# Residue replacements in a nanobody against NADH dehydrogenase 1 alpha subcomplex subunit 2

The target is NADH dehydrogenase [ubiquinone] 1 alpha subcomplex subunit 2 from Digenea.

Target sequence: MASVVKFGRKVKEVRLLLSQTGASSRGAREFLSKYYEGVKNANPGLKILVREAEHISPKCYARYEYGKEAGVSLVQNTAEEVIEKFKELNRV

Starting nanobody, numbered sequentially along the chain: EVQLVESGGGLVQPGRSLTLSCAASGFTISGYVMGWYRQAPGKQRELVAAILKSVILYADSVKGRFTISRDNAKNSIYLQMNSLRPEDTALYYCAADDEDENEYYWGQGTQVTVSS

Backbone model:
């Protein structure tokens, strides 16, 4: 429950951006190793795009119906805090 | 008694700025999805911006020009509207949404008119 988010139908796409090595992305990387498979499996029809690049700040965006888009910073977040922000993207 | 009270609307020229405020009473906004909606004459009410904690959503038409913010200590949200256009003319409403508790609150609205 707490480690798995099932997104509603209004969410069309999720994009996760993080650094491969940057300190501020450590929690986002830990999220990928610990929780990402579970989230992906709970959302088989949802496009979840992960982009890794050097020297970027970690962020997550969700795209919704009618061109709406939400964003949130993941800087210095723990893996568990990333899960909480996924839940917030599902509510907004 | 729950209230949402908007203020800051007015008549402004295109290209100018306005800041809208919404003060909430009777509940604490921190757990709600807070948002700004607008309704132009003859149009349906549309979402402009929403905020839940640090997650912020914008409608495509206002991205880059409008900024929503929240002040939990004042139990208020704000909408900074820059580079205003005639198309932004509408009655602007503050709203609070707690879908888990089936609670939805609306203010009475504040008029923004962008015209020469």
């Amino acid at each position: 429950m707490a480690s798995v988010v099932k997104f509603g139908r209004k969410v069309k796409e999720v994009r996760l951006l993080l650094s491969q090595t940057g300190a501020s992305s450590r929690g986002a990387r830990e999220f990928l190793s610990k929780y990402y498979e579970g989230v992906k499996n709970a959302n088989p029809g949802l496009k979840i795009l992960v982009r890794e690049a050097e020297h970027i700040s970690p962020k997550c965006y969700a795209r919704y119906e009618y061109g709406k888009e939400a964003g949130v910073s993941l800087v210095q977040n723990t893996a568990e805090e990333v899960i909480e922000k996924f839940k917030e993207l599902n509510r907004v | 008694e729950v209230q949402l009270v908007e203020s800051g609307g007015g008549l402004v020229q295109p290209g100018r700025s306005l800041t809208l405020s919404c003060a909430a009473s009777g509940f604490t906004i921190s757990g709600y999805v807070m948002g700004w909606y607008r309704q132009a004459p003859g149009k349906q009410r549309e979402l402009v911006a929403a905020i839940l904690k640090s997650v912020i959503l914008y409608a495509d038409s206002v991205k880059g020009r409008f900024t929503i913010s929240r002040d939990n200590a004042k139990n208020s949200i704000y909408l900074q509207m820059n580079s205003l256009r005639p198309e932004d003319t509408a009655l602007y409403y503050c709203a609070a949404d707690d879908e888990d508790e089936n609670e939805y609150y609306w203010g009475q609205g504040t008029q923004v008119t962008v015209s020469s």

All structures and outcomes here come from computed predictions, not from measurements of binding.

## I51L and L57Y

The starting nanobody is the first baseline. In its CDR2, I51 grazes target V92, while L57 rests against target Y64, K68, A70 and V92. The variant ranks far lower and is dropped. It cannot be placed reliably on the target, possibly because tyrosine is too bulky for the leucine site.

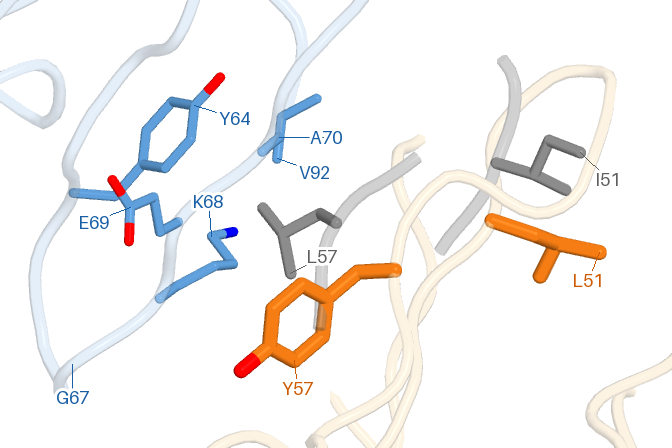
L57Y and I51L near target Y64, K68, A70 and V92, with old side chains gray, new ones orange and target residues blue. Dashes in these pictures mark polar contacts in a single prediction; the discussion ignores those that don't recur across predictions.

## L52V and V55H

Binder L52 lies against E88 and R91 on a target helix, and V55 nestles among target V72, E88, L89 and V92. Predicted affinity is much lower, so the baseline stays. The new contacts are uncertain, but valine may fall short of the helix, and polar histidine may suit the largely nonpolar site poorly.

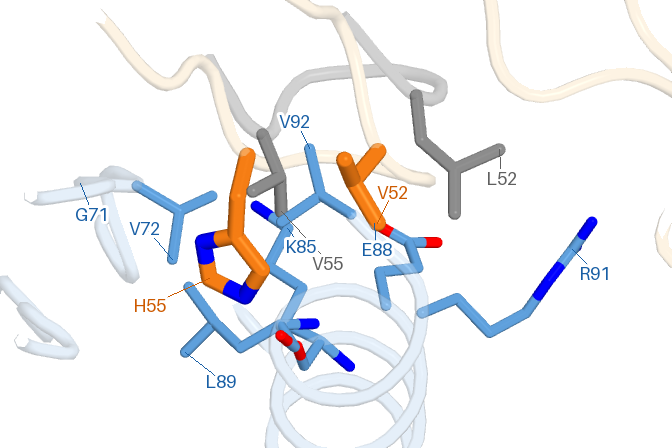
V55H and L52V overlaid on the baseline pose, near target V72, E88, L89 and R91.

## L52P, V55L, I56F and L57Y

Binder L52, V55 and L57 supply side-chain packing, whereas I56 forms a backbone hydrogen bond with target G71. This variant scores far below the baseline. No dependable binding mode emerges, perhaps because proline distorts CDR2 or the larger side chains crowd it.

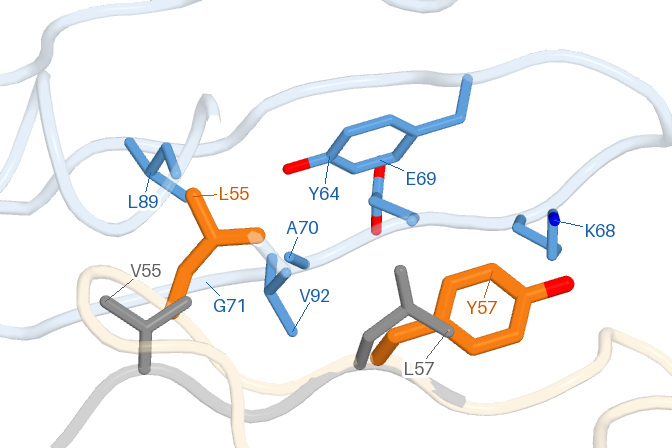
V55L and L57Y on the baseline pose, beside target Y64, A70, L89 and V92.

## V33F, S54K, L57K and D97Q

V33 in CDR1 contacts target R91 and V92, and L57 covers the patch around target Y64. Binder S54 skims target G71, V72, K85 and E88, while D97 skims R91. The variant is expected to be a much weaker binder. Its placement is unresolved, and the added lysines may be repelled by target K68 and K85.

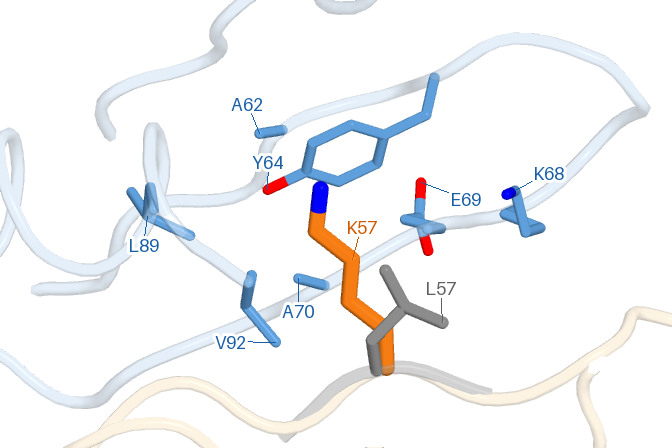
L57K superimposed on the baseline pose, with target Y64, K68, A70 and V92.

## L52E, V55M, L57N and D98E

These replacements alter the three aliphatic packing residues of CDR2, plus D98, which brushes target R91. Predicted affinity falls sharply. With no trustworthy pose, a plausible explanation is that glutamate and asparagine sacrifice hydrophobic contact, with E52 also bringing negative charge toward target E88.

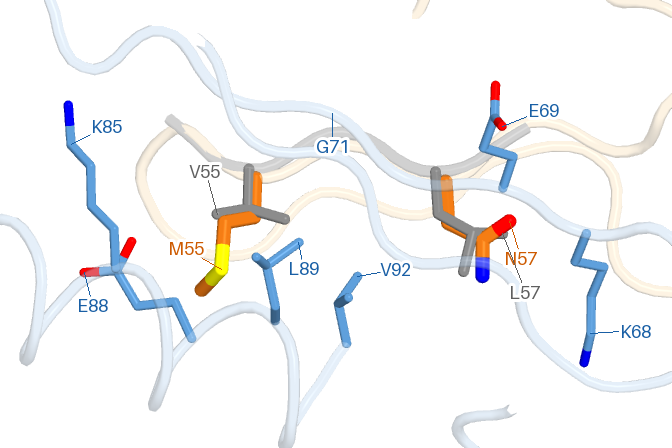
V55M and L57N on the baseline pose, near target K68, E88, L89 and V92.

## A50R and K53E

Binder A50 has marginal contact with target V92, and K53 both packs against target E88 and forms a salt bridge with it. The variant ranks about level with the baseline, which is retained. E53 loses the salt bridge but still touches E88, while R50 and L52 now press against V92. Either the bridge matters little or the added packing offsets its loss.

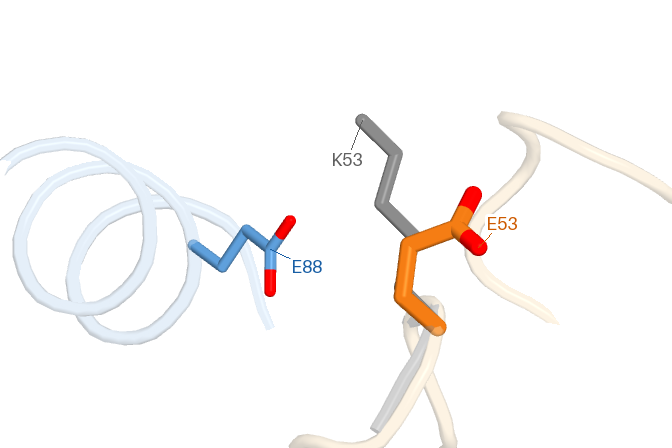
K53E beside target E88.

## V33I, A50G, L52G and K53R

Binder V33 and, faintly, A50 meet target V92, while L52 and K53 meet target E88. The combination ranks far lower. The complex is too uncertain to interpret, though the glycines probably remove packing and loosen CDR2.

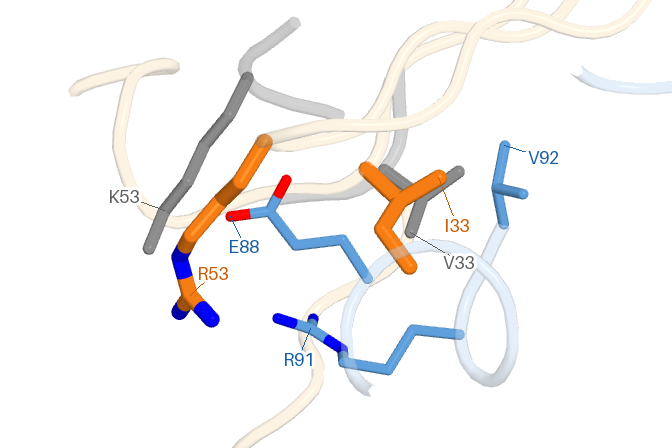
V33I and K53R overlaid on the baseline pose, with target E88, R91 and V92.

## A50L, S54T, I56F and Y58F

Binder A50 and S54 touch the target only lightly. I56 and Y58 pair backbone to backbone with G71 and E69 of a target strand. Predicted affinity is far lower, and no clear pose results. The new residues can all make the same backbone bonds, so added bulk or the lost tyrosine hydroxyl may be responsible.

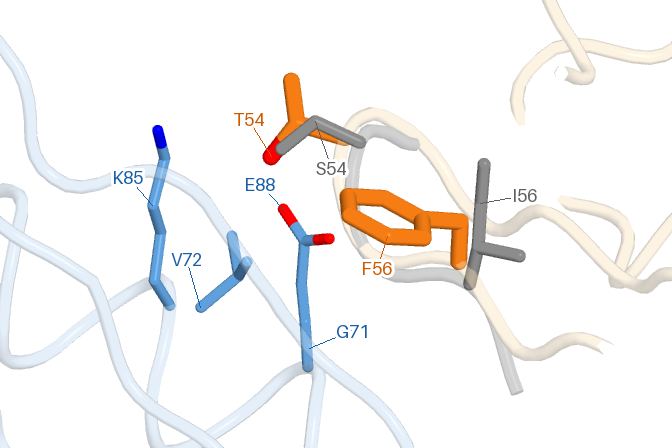
S54T and I56F near target G71, V72, K85 and E88.

## S54A, L57E, Y58W and D98A

Binder L57 and Y58 run along the target strand, while S54 and D98 make only glancing contact. The variant scores far below the baseline. Its contacts cannot be assigned, but partly burying a glutamate where leucine sat is likely to be costly, even near target K68.

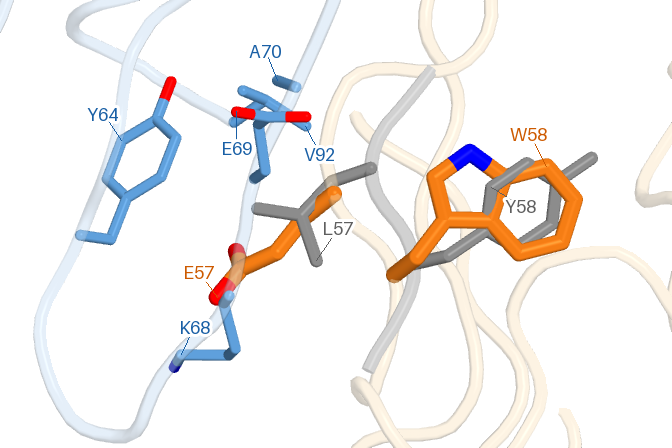
L57E and Y58W on the baseline pose, beside target Y64, K68, E69 and A70.

## I51D and V55L

Binder I51 scarcely reaches target V92, whereas V55 sits between the target's strand and helix. A much weaker binder is expected, and it has no settled orientation. Aspartate may destabilize a position that usually faces the nanobody core, or leucine may overfill the valine site.

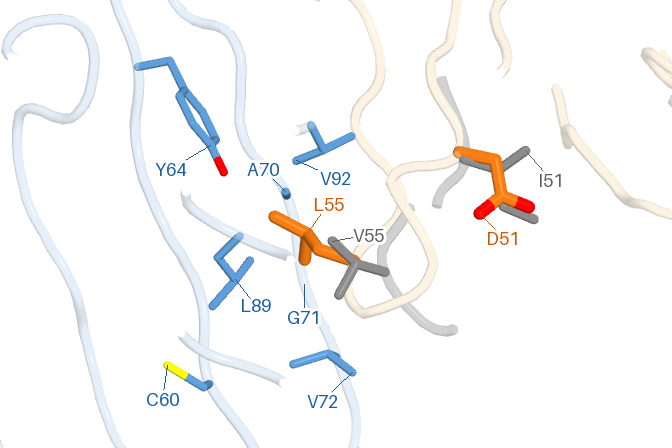
V55L and I51D superimposed on the baseline pose, with target V72, L89 and V92.

## K53R, L57I, D97F and D98L

Binder K53 pairs with target E88, L57 lies on the target's Y64 patch, and both aspartates graze target R91. The variant ranks far lower. No reliable structure explains why, but isoleucine's different branching or the loss of negative charge near R91 could contribute.

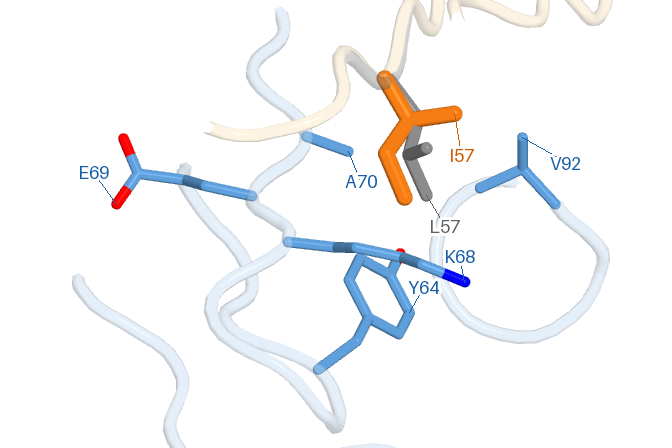
L57I among target Y64, K68, A70 and V92.

## V33Y, K53G, V55Y and Y58T

Binder V33 and V55 both contact target V92, K53 engages target E88, and Y58 bonds to the backbone of target E69. Predicted affinity drops steeply. The binding geometry is undetermined, and the tyrosines may simply need more room than the valines leave.

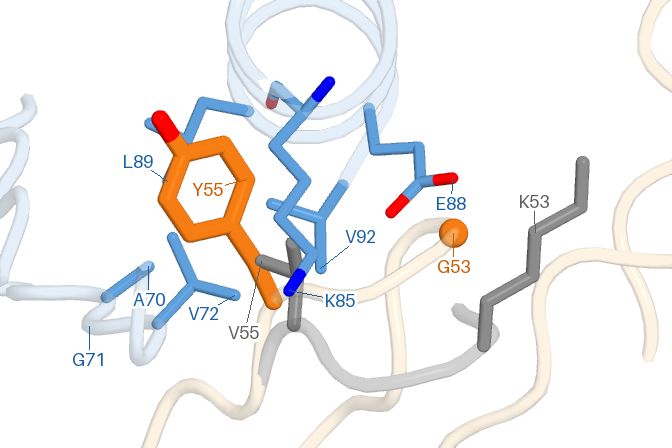
V55Y and K53G on the baseline pose, near target V72, E88, L89 and V92.

## G31S, Y32R, I56L and N102D

Binder G31 hydrogen-bonds through its backbone to target R91, as I56 does to target G71. Y32 and N102 have no persistent target contact. The variant scores far above the baseline and takes its place, carrying all four replacements forward.

L56 keeps the bond to G71, S31 now only brushes R91, and R32 and D102 make no lasting contact. Binder L52 gains packing against target V92, but that also occurs with A50R and K53E, without a net benefit. The contacts therefore do not explain the size of the gain. A favorable shift in loop conformation is possible, and no single replacement can be credited.

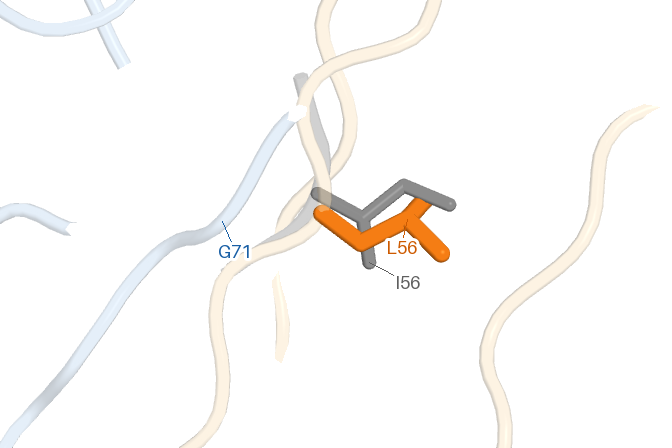
I56L beside target G71.

## L52Q, K53L, L56V and D97R

In the new baseline, L52 touches target E88, R91 and V92, K53 pairs with E88, and L56 bonds to target G71. Binder D97 has no stable contact. The variant ranks far lower and lacks a credible pose. Polar glutamine may weaken packing on the helix just as the salt bridge is removed.

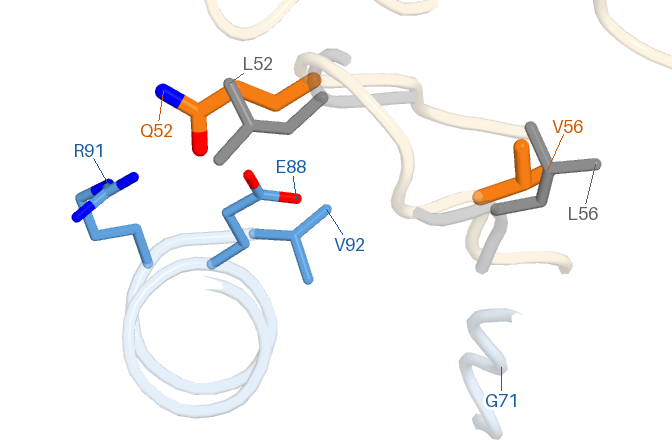
L52Q and L56V with target G71, E88, R91 and V92.

## S54A and L57N

Binder S54 skims target G71, V72 and K85, while L57 still covers target Y64, K68, A70 and V92. Predicted affinity is much lower. The new contacts are unknown, but losing leucine's nonpolar surface seems the likelier cause, although S54A cannot be excluded.

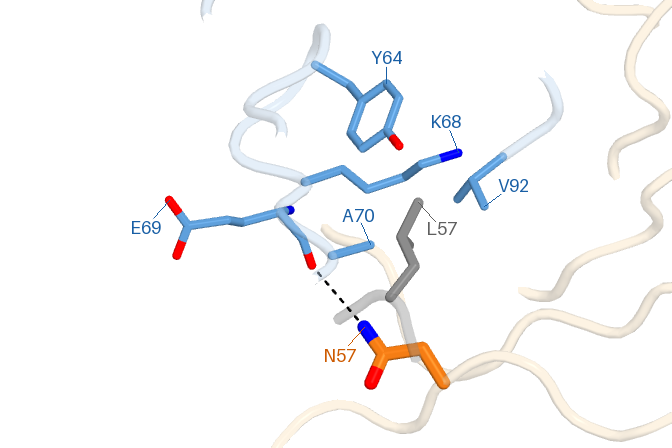
L57N near target Y64, K68, A70 and V92.

## L52D, V55F, L56Y and Y58W

Binder L52 and V55 lean on target E88 and V92, while L56 and Y58 hold the target strand through their backbones. This variant is expected to be a far weaker binder. It finds no convincing placement, perhaps because the larger rings crowd CDR2 and aspartate repels E88.

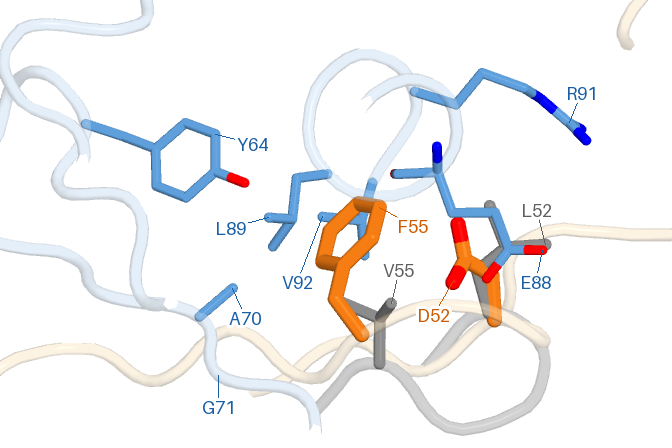
V55F and L52D overlaid on the baseline pose, with target E88, L89, R91 and V92.

## E101K and Y104K

Neither of these CDR3 residues contacts the target consistently. The variant ranks higher and becomes the baseline. Neither lysine makes a steady contact, so direct interactions do not explain the gain. A more positive net charge or an altered CDR3 conformation may contribute.

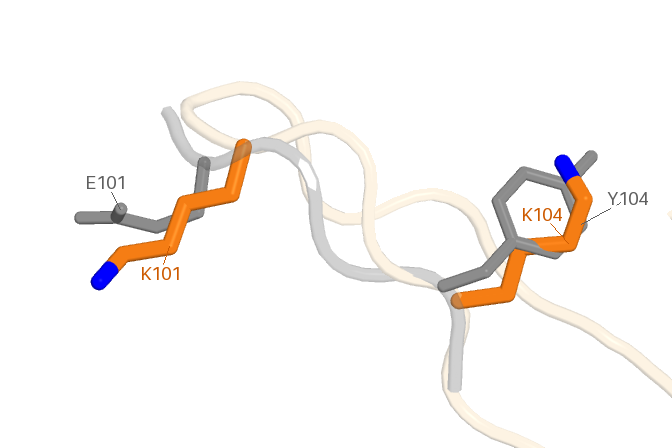
E101K and Y104K, with no target residue close enough to draw.

## The resulting design

The best design combines G31S, Y32R, I56L, E101K, N102D and Y104K, and its predicted affinity is far higher than that of the starting nanobody.

Final sequence: EVQLVESGGGLVQPGRSLTLSCAASGFTISSRVMGWYRQAPGKQRELVAAILKSVLLYADSVKGRFTISRDNAKNSIYLQMNSLRPEDTALYYCAADDEDKDEKYWGQGTQVTVSS

Its confidently modelled interface centers on CDR2, with help from the framework. Binder L47 rests on target K68, and binder D60 forms a salt bridge with target R63 and a backbone hydrogen bond with target G67. Binder K63 retains its salt bridge with target E69, though it lies near the like-charged R63.

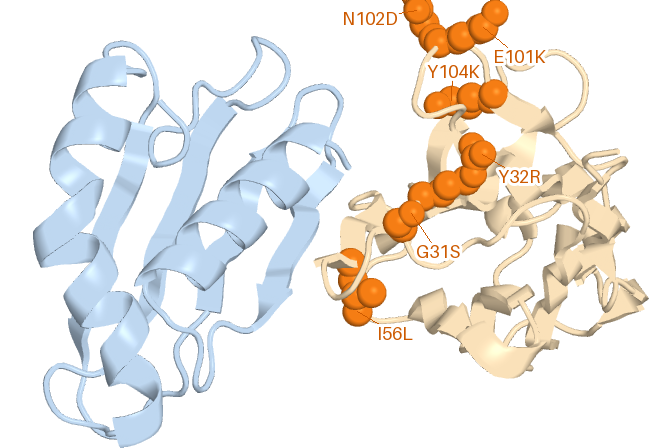
The final complex, with the target pale blue, the binder pale orange and side chains that differ from the start as orange spheres.

## What the predictions favor

The predictions favor a binder whose backbone at positions 56 and 58 pairs with target G71 and E69, and whose aliphatic side chains surround target V92. That means valine at 33 and 55, leucine at 52 against the helix, and leucine at 57 beside target Y64. The best design has leucine at 56 and tyrosine at 58. Lysine at 53 complements target E88, although glutamate is tolerated alongside A50R.

The predictions disfavor variants with larger residues at 33 or 55, anything tried in place of leucine at 52 or 57, or aromatic residues at 56. These replacements always come with others, so their individual costs are inferred. The favored designs keep the packing residues intact and vary mainly CDR1 and CDR3 positions at or beyond the edge of the interface.